A methionine at the end of a beta strand, met by binder side chains from several directions, was the most distinctive residue of this site. The target was a polymer-forming cytoskeletal protein from Steroidobacteraceae, possibly a single domain of it, and its partner was a 65-residue minibinder. All structures and binding effects here were computed, and only experiments could confirm them.

Target sequence: MSNPYDTASERMSILPPTLRFKGELSADEDLLIQGQIEGTIKHTQRVTVGKEGKVKASITAQTIKVEGTVEGDLHAERSVYVEESGNLRGNIHAPSVCLVEGSKFNGAVDMDSKKSAQLRGKTGT

Starting binder: SKYKLYIEQQYDGGKGNKMLFFKPDEDDENRVIITAKIGSKVKEKSFLVEEVKNMSYKELFKLVQ

The binder's first strand paired with the target's Phe105 to Val109, and its second ran along Val97 to Glu101. The target methionine, Met111, lay against the binder's Tyr3, Leu5, Phe22, Pro24 and Val32. Throughout, residues numbered above 65 belong to the target. Each mutant was made from the current lead, initially the starting binder, and its mutations were kept only if it did better.

The first mutant, S1A, underperformed badly in silico. The binder's Ser1 had hydrogen-bonded to the target's Asp110, and alanine has no hydroxyl to offer. That loss may have mattered, but the mutant could not be placed reliably enough to tell.

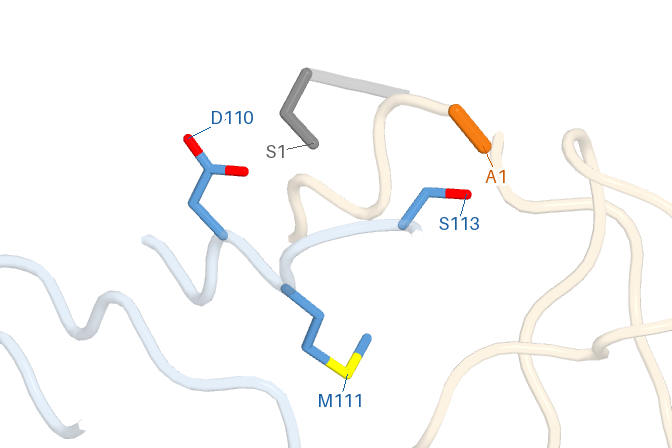
S1A overlaid on the starting pose, with the old side chain gray, the new one orange, and target Asp110, Met111 and Ser113 blue. The close-ups each come from a single predicted structure, whose polar contacts are dashed; the text goes by what most predictions agree on, which may be fewer bonds.

With L20Y, predicted affinity decreased. Both residues made the same backbone hydrogen bond from the second strand to target Leu99. Elsewhere some packing was gained, but hydrogen bonds from binder Gln9 to Ser103 and from Lys18 to Glu101 were lost, suggesting that the larger ring disturbed its surroundings.

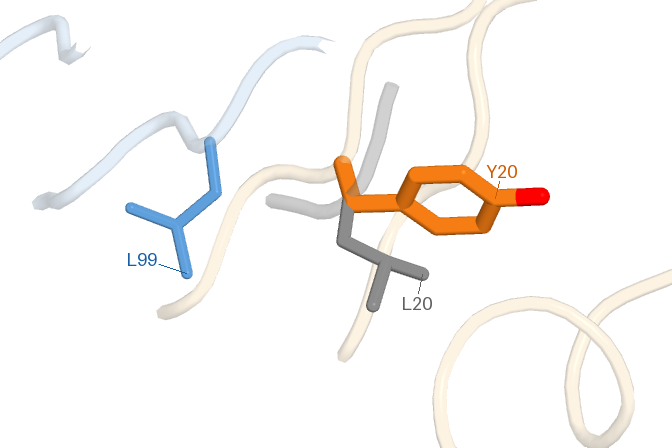
L20Y beside target Leu99.

K18R/F22S brought a large decrease in predicted affinity and left no dependable binding mode. Binder Lys18 had held Glu101, while Phe22 rested on the target's Val97, Leu99 and Met111. A small polar serine would cover that hydrophobic patch poorly, although the arginine may also have contributed.

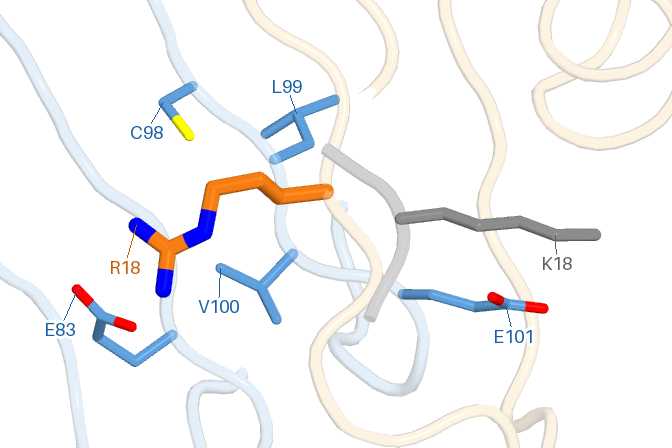
K18R with target Glu83 and Cys98 through Glu101.

F21Y/K23R left predicted affinity essentially unchanged. Either ring at position 21 lay against target Cys98, and either basic residue at 23 only grazed Pro95 and Met111. Binder Tyr57 gained a hydrogen bond to the Leu99 backbone while Leu5 lost touch with Met111. These conservative mutations were not kept.

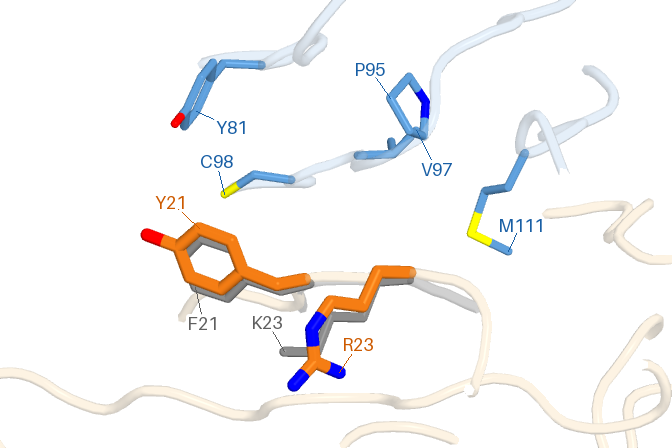
F21Y/K23R near target Tyr81, Pro95, Cys98 and Met111.

The Y3S/E29N mutant underperformed in silico. Tyr3, in the binder's opening loop, had made a backbone hydrogen bond with Met111 and leaned on both Met111 and Ser113. Serine retained only the Met111 packing. Position 29 had no stable target contact in either form, so a loosened opening loop was the likelier, though unproven, cause.

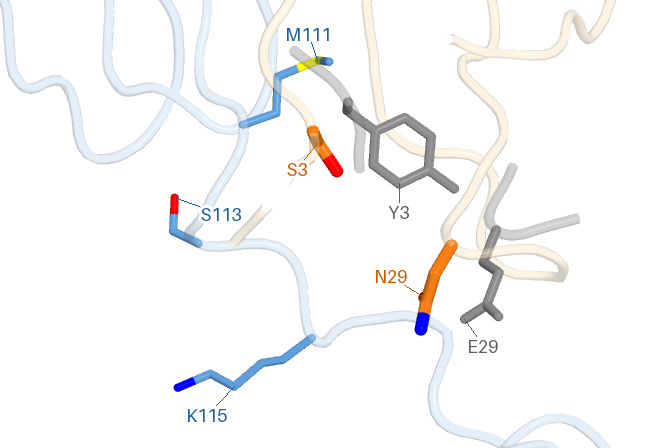
Y3S/E29N with target Met111, Ser113 and Lys115.

For Y3L/F22I, predicted affinity fell steeply, and the binder's placement became uncertain. Both aromatic rings had touched target Met111. Their replacements were still hydrophobic, which hinted that size or shape mattered at one or both positions.

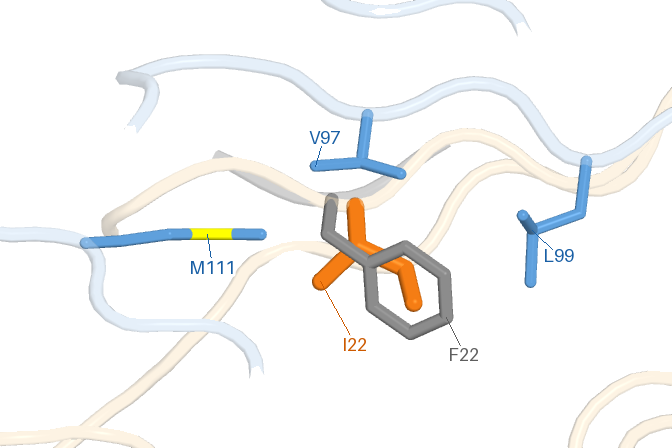
F22I against target Val97, Leu99 and Met111.

K15T/L20W decreased predicted affinity. Loop position 15 stayed at the fringe of target Glu84 and Glu101, and Trp20 kept the backbone bond to Leu99. The contacts did not explain the decline, though it echoed the earlier aromatic substitution at position 20.

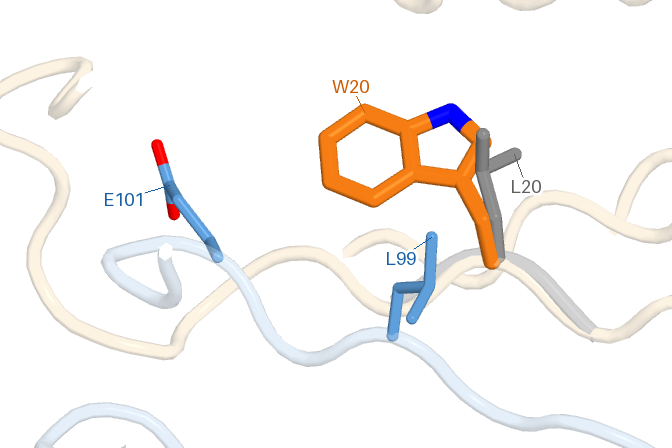
L20W beside target Leu99 and Glu101.

Q9Y/P24L fell far behind the current lead in silico, with no trustworthy model of the complex. Binder Gln9 had hydrogen-bonded to the backbone of Val100 and Ser103 and to the Ser103 side chain, an arrangement suited to an amide that can both donate and accept. Tyrosine could hardly copy it, but Pro24, which had touched Met111, was replaced too.

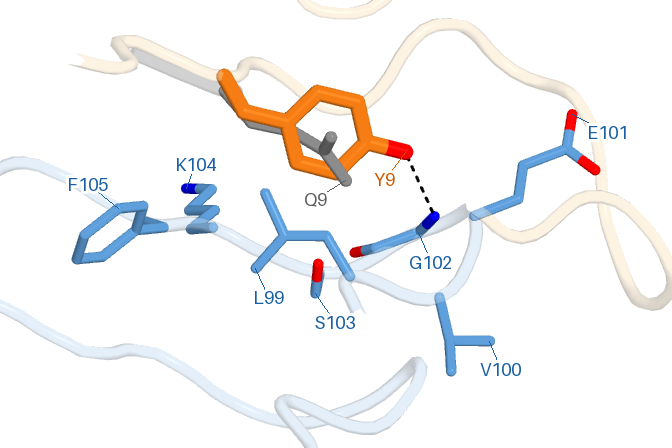
Q9Y with target Leu99 through Phe105.

K4R/E8T increased predicted affinity and became the current lead. In the first strand, Arg4 kept lysine's packing against target Ala108 and added a salt bridge to Asp110, while position 8 still only brushed Phe105 and Asn106. Binder Tyr57 gained a hydrogen bond to the Leu99 backbone, and Lys18 lost one to Glu101. The pairing of guanidinium with carboxylate was the most plausible benefit, although neither mutation was tested alone.

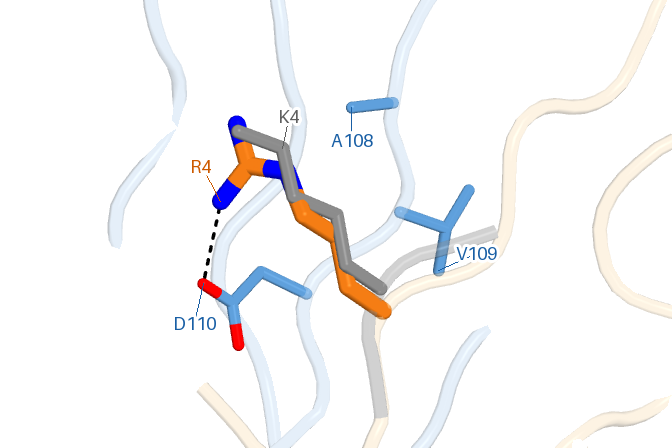
K4R beside target Ala108, Val109 and Asp110.

L5I/Q9I underperformed by a wide margin in silico and could not be docked convincingly. Binder Leu5 had paired its backbone with Val109, and Gln9 had bonded to Val100 and Ser103. Isoleucine's side chain cannot hydrogen-bond, so losing the amide was again a suspect, and again confounded by a second mutation.

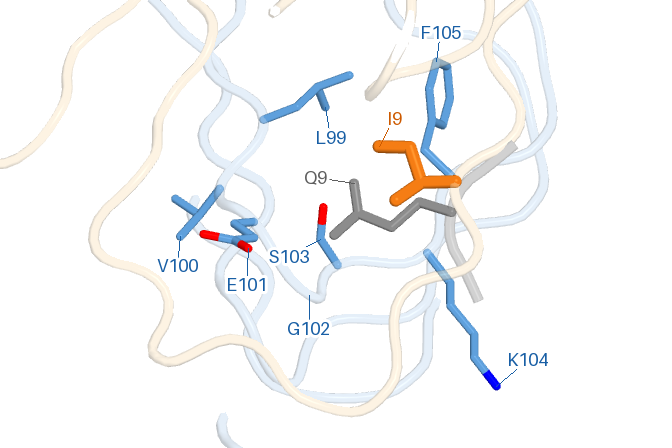
Q9I with target Leu99 through Phe105.

Under M19W/Y57V, predicted affinity dropped sharply and no reliable arrangement emerged. Binder Met19 had lain across Cys98 and Val100, while Tyr57 reached from the helix to pack against Leu99 and Glu101 and bond to their backbone. Valine lacks both that reach and the hydroxyl, and tryptophan may have been too bulky.

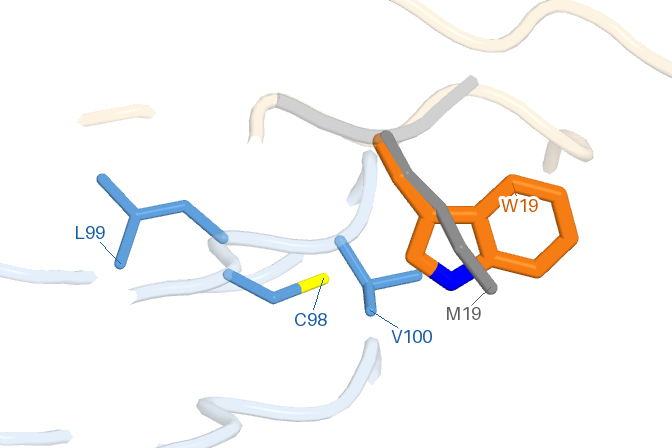
M19W over target Cys98, Leu99 and Val100.

Y3K/L5M lowered predicted affinity. Both binder positions kept their backbone hydrogen bonds, but Lys3 gave up tyrosine's packing against target Met111 as Met5 picked up contact with it. The exchange apparently did not pay.

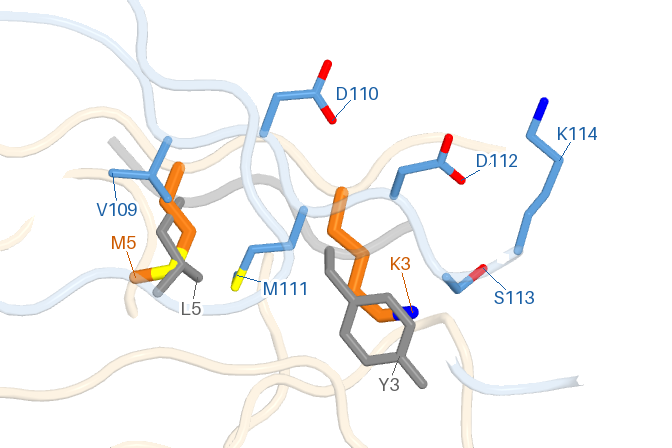
Y3K/L5M along target Val109 through Lys114.

K2D/Q10R underperformed severely in silico, leaving the binding mode unresolved. Binder Lys2 had no persistent target contact and Gln10 scarcely reached Ser103, so the contacts offered no explanation. Both mutations altered charge, and repulsion between Asp2 and the target's Asp112 was one possibility.

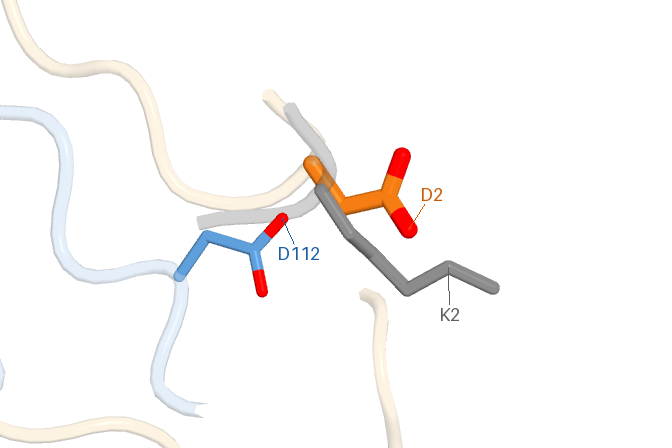
K2D near target Asp112.

Q10E/M19K outperformed the current lead in silico and replaced it. Glu10 remained marginal to Ser103, and Lys19 covered target Cys98 and Val100 as methionine had, presumably with the aliphatic part of its side chain. The visible gains lay elsewhere: binder Arg4 settled against Asp110, and the backbones of Gly16 and Asn17 regained hydrogen bonds to Glu101. The benefit may have been indirect and could not be assigned to either mutation.

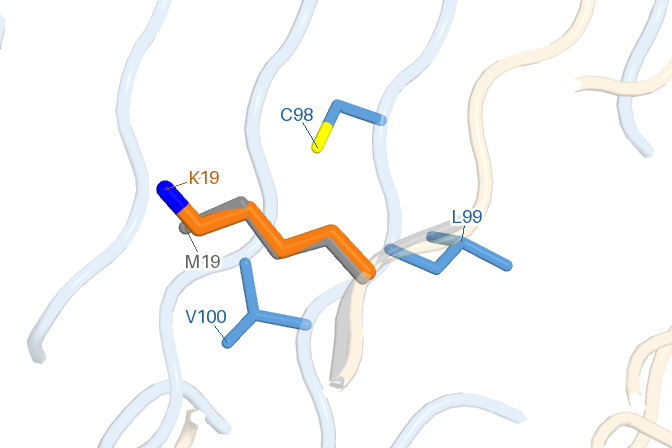
M19K over target Cys98, Leu99 and Val100.

With Y3R alone, predicted affinity increased, and this mutant became the current lead. Arg3 preserved both the backbone bond and the packing with target Met111, and binder Leu5 returned to contact with that methionine. Serine and lysine had each kept only one of those interactions at position 3. Arginine's flat guanidinium may have stood in for the ring, and its charge may have suited the nearby Asp112, though no salt bridge was seen.

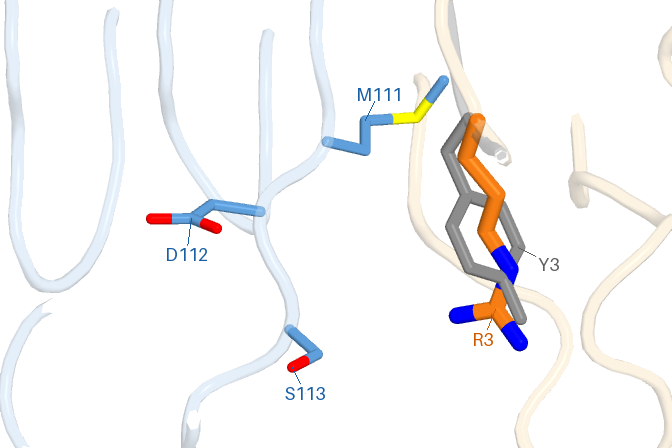
Y3R beside target Met111, Asp112 and Ser113.

S1F/R3N produced a large decrease in predicted affinity. Asn3 kept both kinds of contact with Met111, whereas Phe1 traded serine's hydrogen bond to target Asp110 for simple packing. A nonpolar ring is a poor partner for a carboxylate, which fitted the S1A result, but removing the favorable arginine could also have cost something.

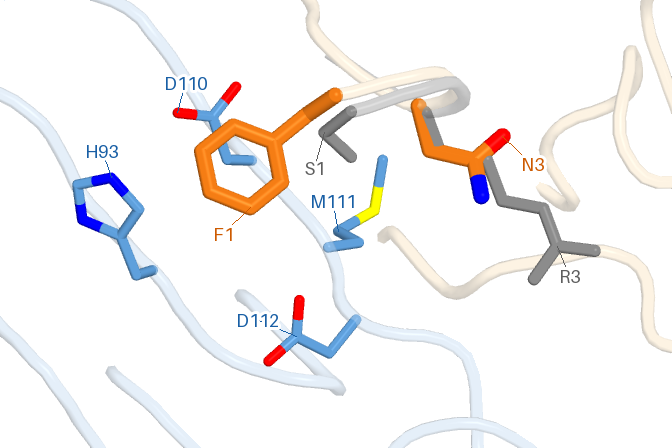
S1F/R3N with target His93, Asp110, Met111 and Asp112.

F22Y/K23R greatly underperformed in silico. Tyr22 kept the backbone bond to Val97 and the packing against Val97, Leu99 and Met111, Arg23 stayed peripheral, and binder Tyr11 even gained contact with Lys104. The contacts therefore did not account for the result. Since K23R had appeared in a neutral mutant, I suspected the cost of burying a hydroxyl in a hydrophobic patch.

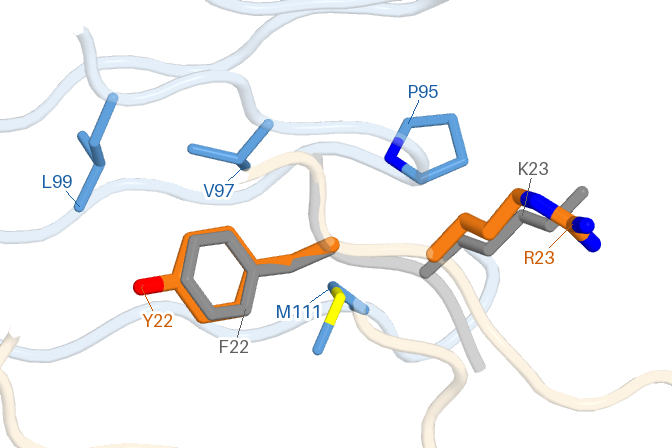
F22Y/K23R with target Pro95, Val97, Leu99 and Met111.

D12E/K18S performed on a par with the current lead in silico and was not adopted. Binder position 12 lost its faint contact with Gly102. Ser18 kept the backbone bonds to target Glu101 and swapped lysine's packing for a side-chain hydrogen bond, while Gly16 lost its own bond to Glu101. Gains and losses seemed to cancel.

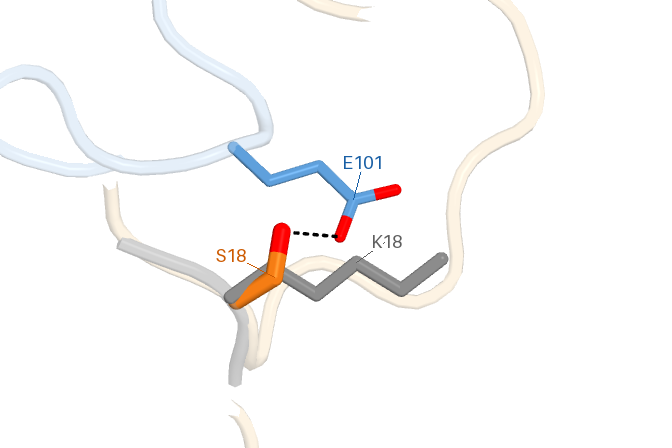
K18S beside target Glu101.

The best design was thus the Y3R lead, carrying Y3R/K4R/E8T/Q10E/M19K. It far outperformed the starting binder in silico, and its interface was predicted with confidence.

Final binder: SKRRLYITQEYDGGKGNKKLFFKPDEDDENRVIITAKIGSKVKEKSFLVEEVKNMSYKELFKLVQ

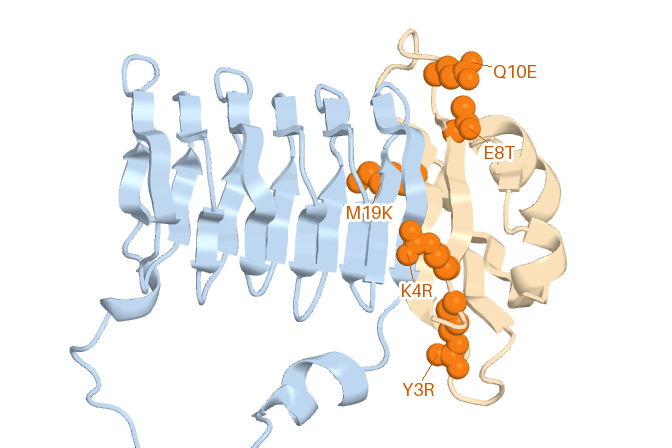
The final complex, with the target pale blue, the binder pale orange and the mutated side chains as orange spheres.

Taken together, the predictions favored a binder that paired its backbone with both target strands, through positions 3, 5, 7 and 9 on one side and 18, 20 and 22 on the other. Between them, the target's Val97, Leu99, Phe105, Val109 and Met111 were covered by the binder's nonpolar Leu5, Ile7, Phe22 and Val32. Around Asp110 and Met111, the models preferred a hydrogen-bonding serine at 1, an arginine that packed at 3 and a salt-bridging arginine at 4. At the other end, they favored keeping the Gln9 amide by Val100 and Ser103, Tyr57 within reach of the target backbone, a long flexible side chain at 19, and the backbone of residues 16 to 18 around Glu101.

The predictions argued against nonpolar residues at 1, aromatics at 20, and the replacements tried for Gln9, Phe22 and Tyr57, even a single added hydroxyl on Phe22. Most of those warnings came from double mutants, and only S1A and L20Y pinned a predicted loss on one position.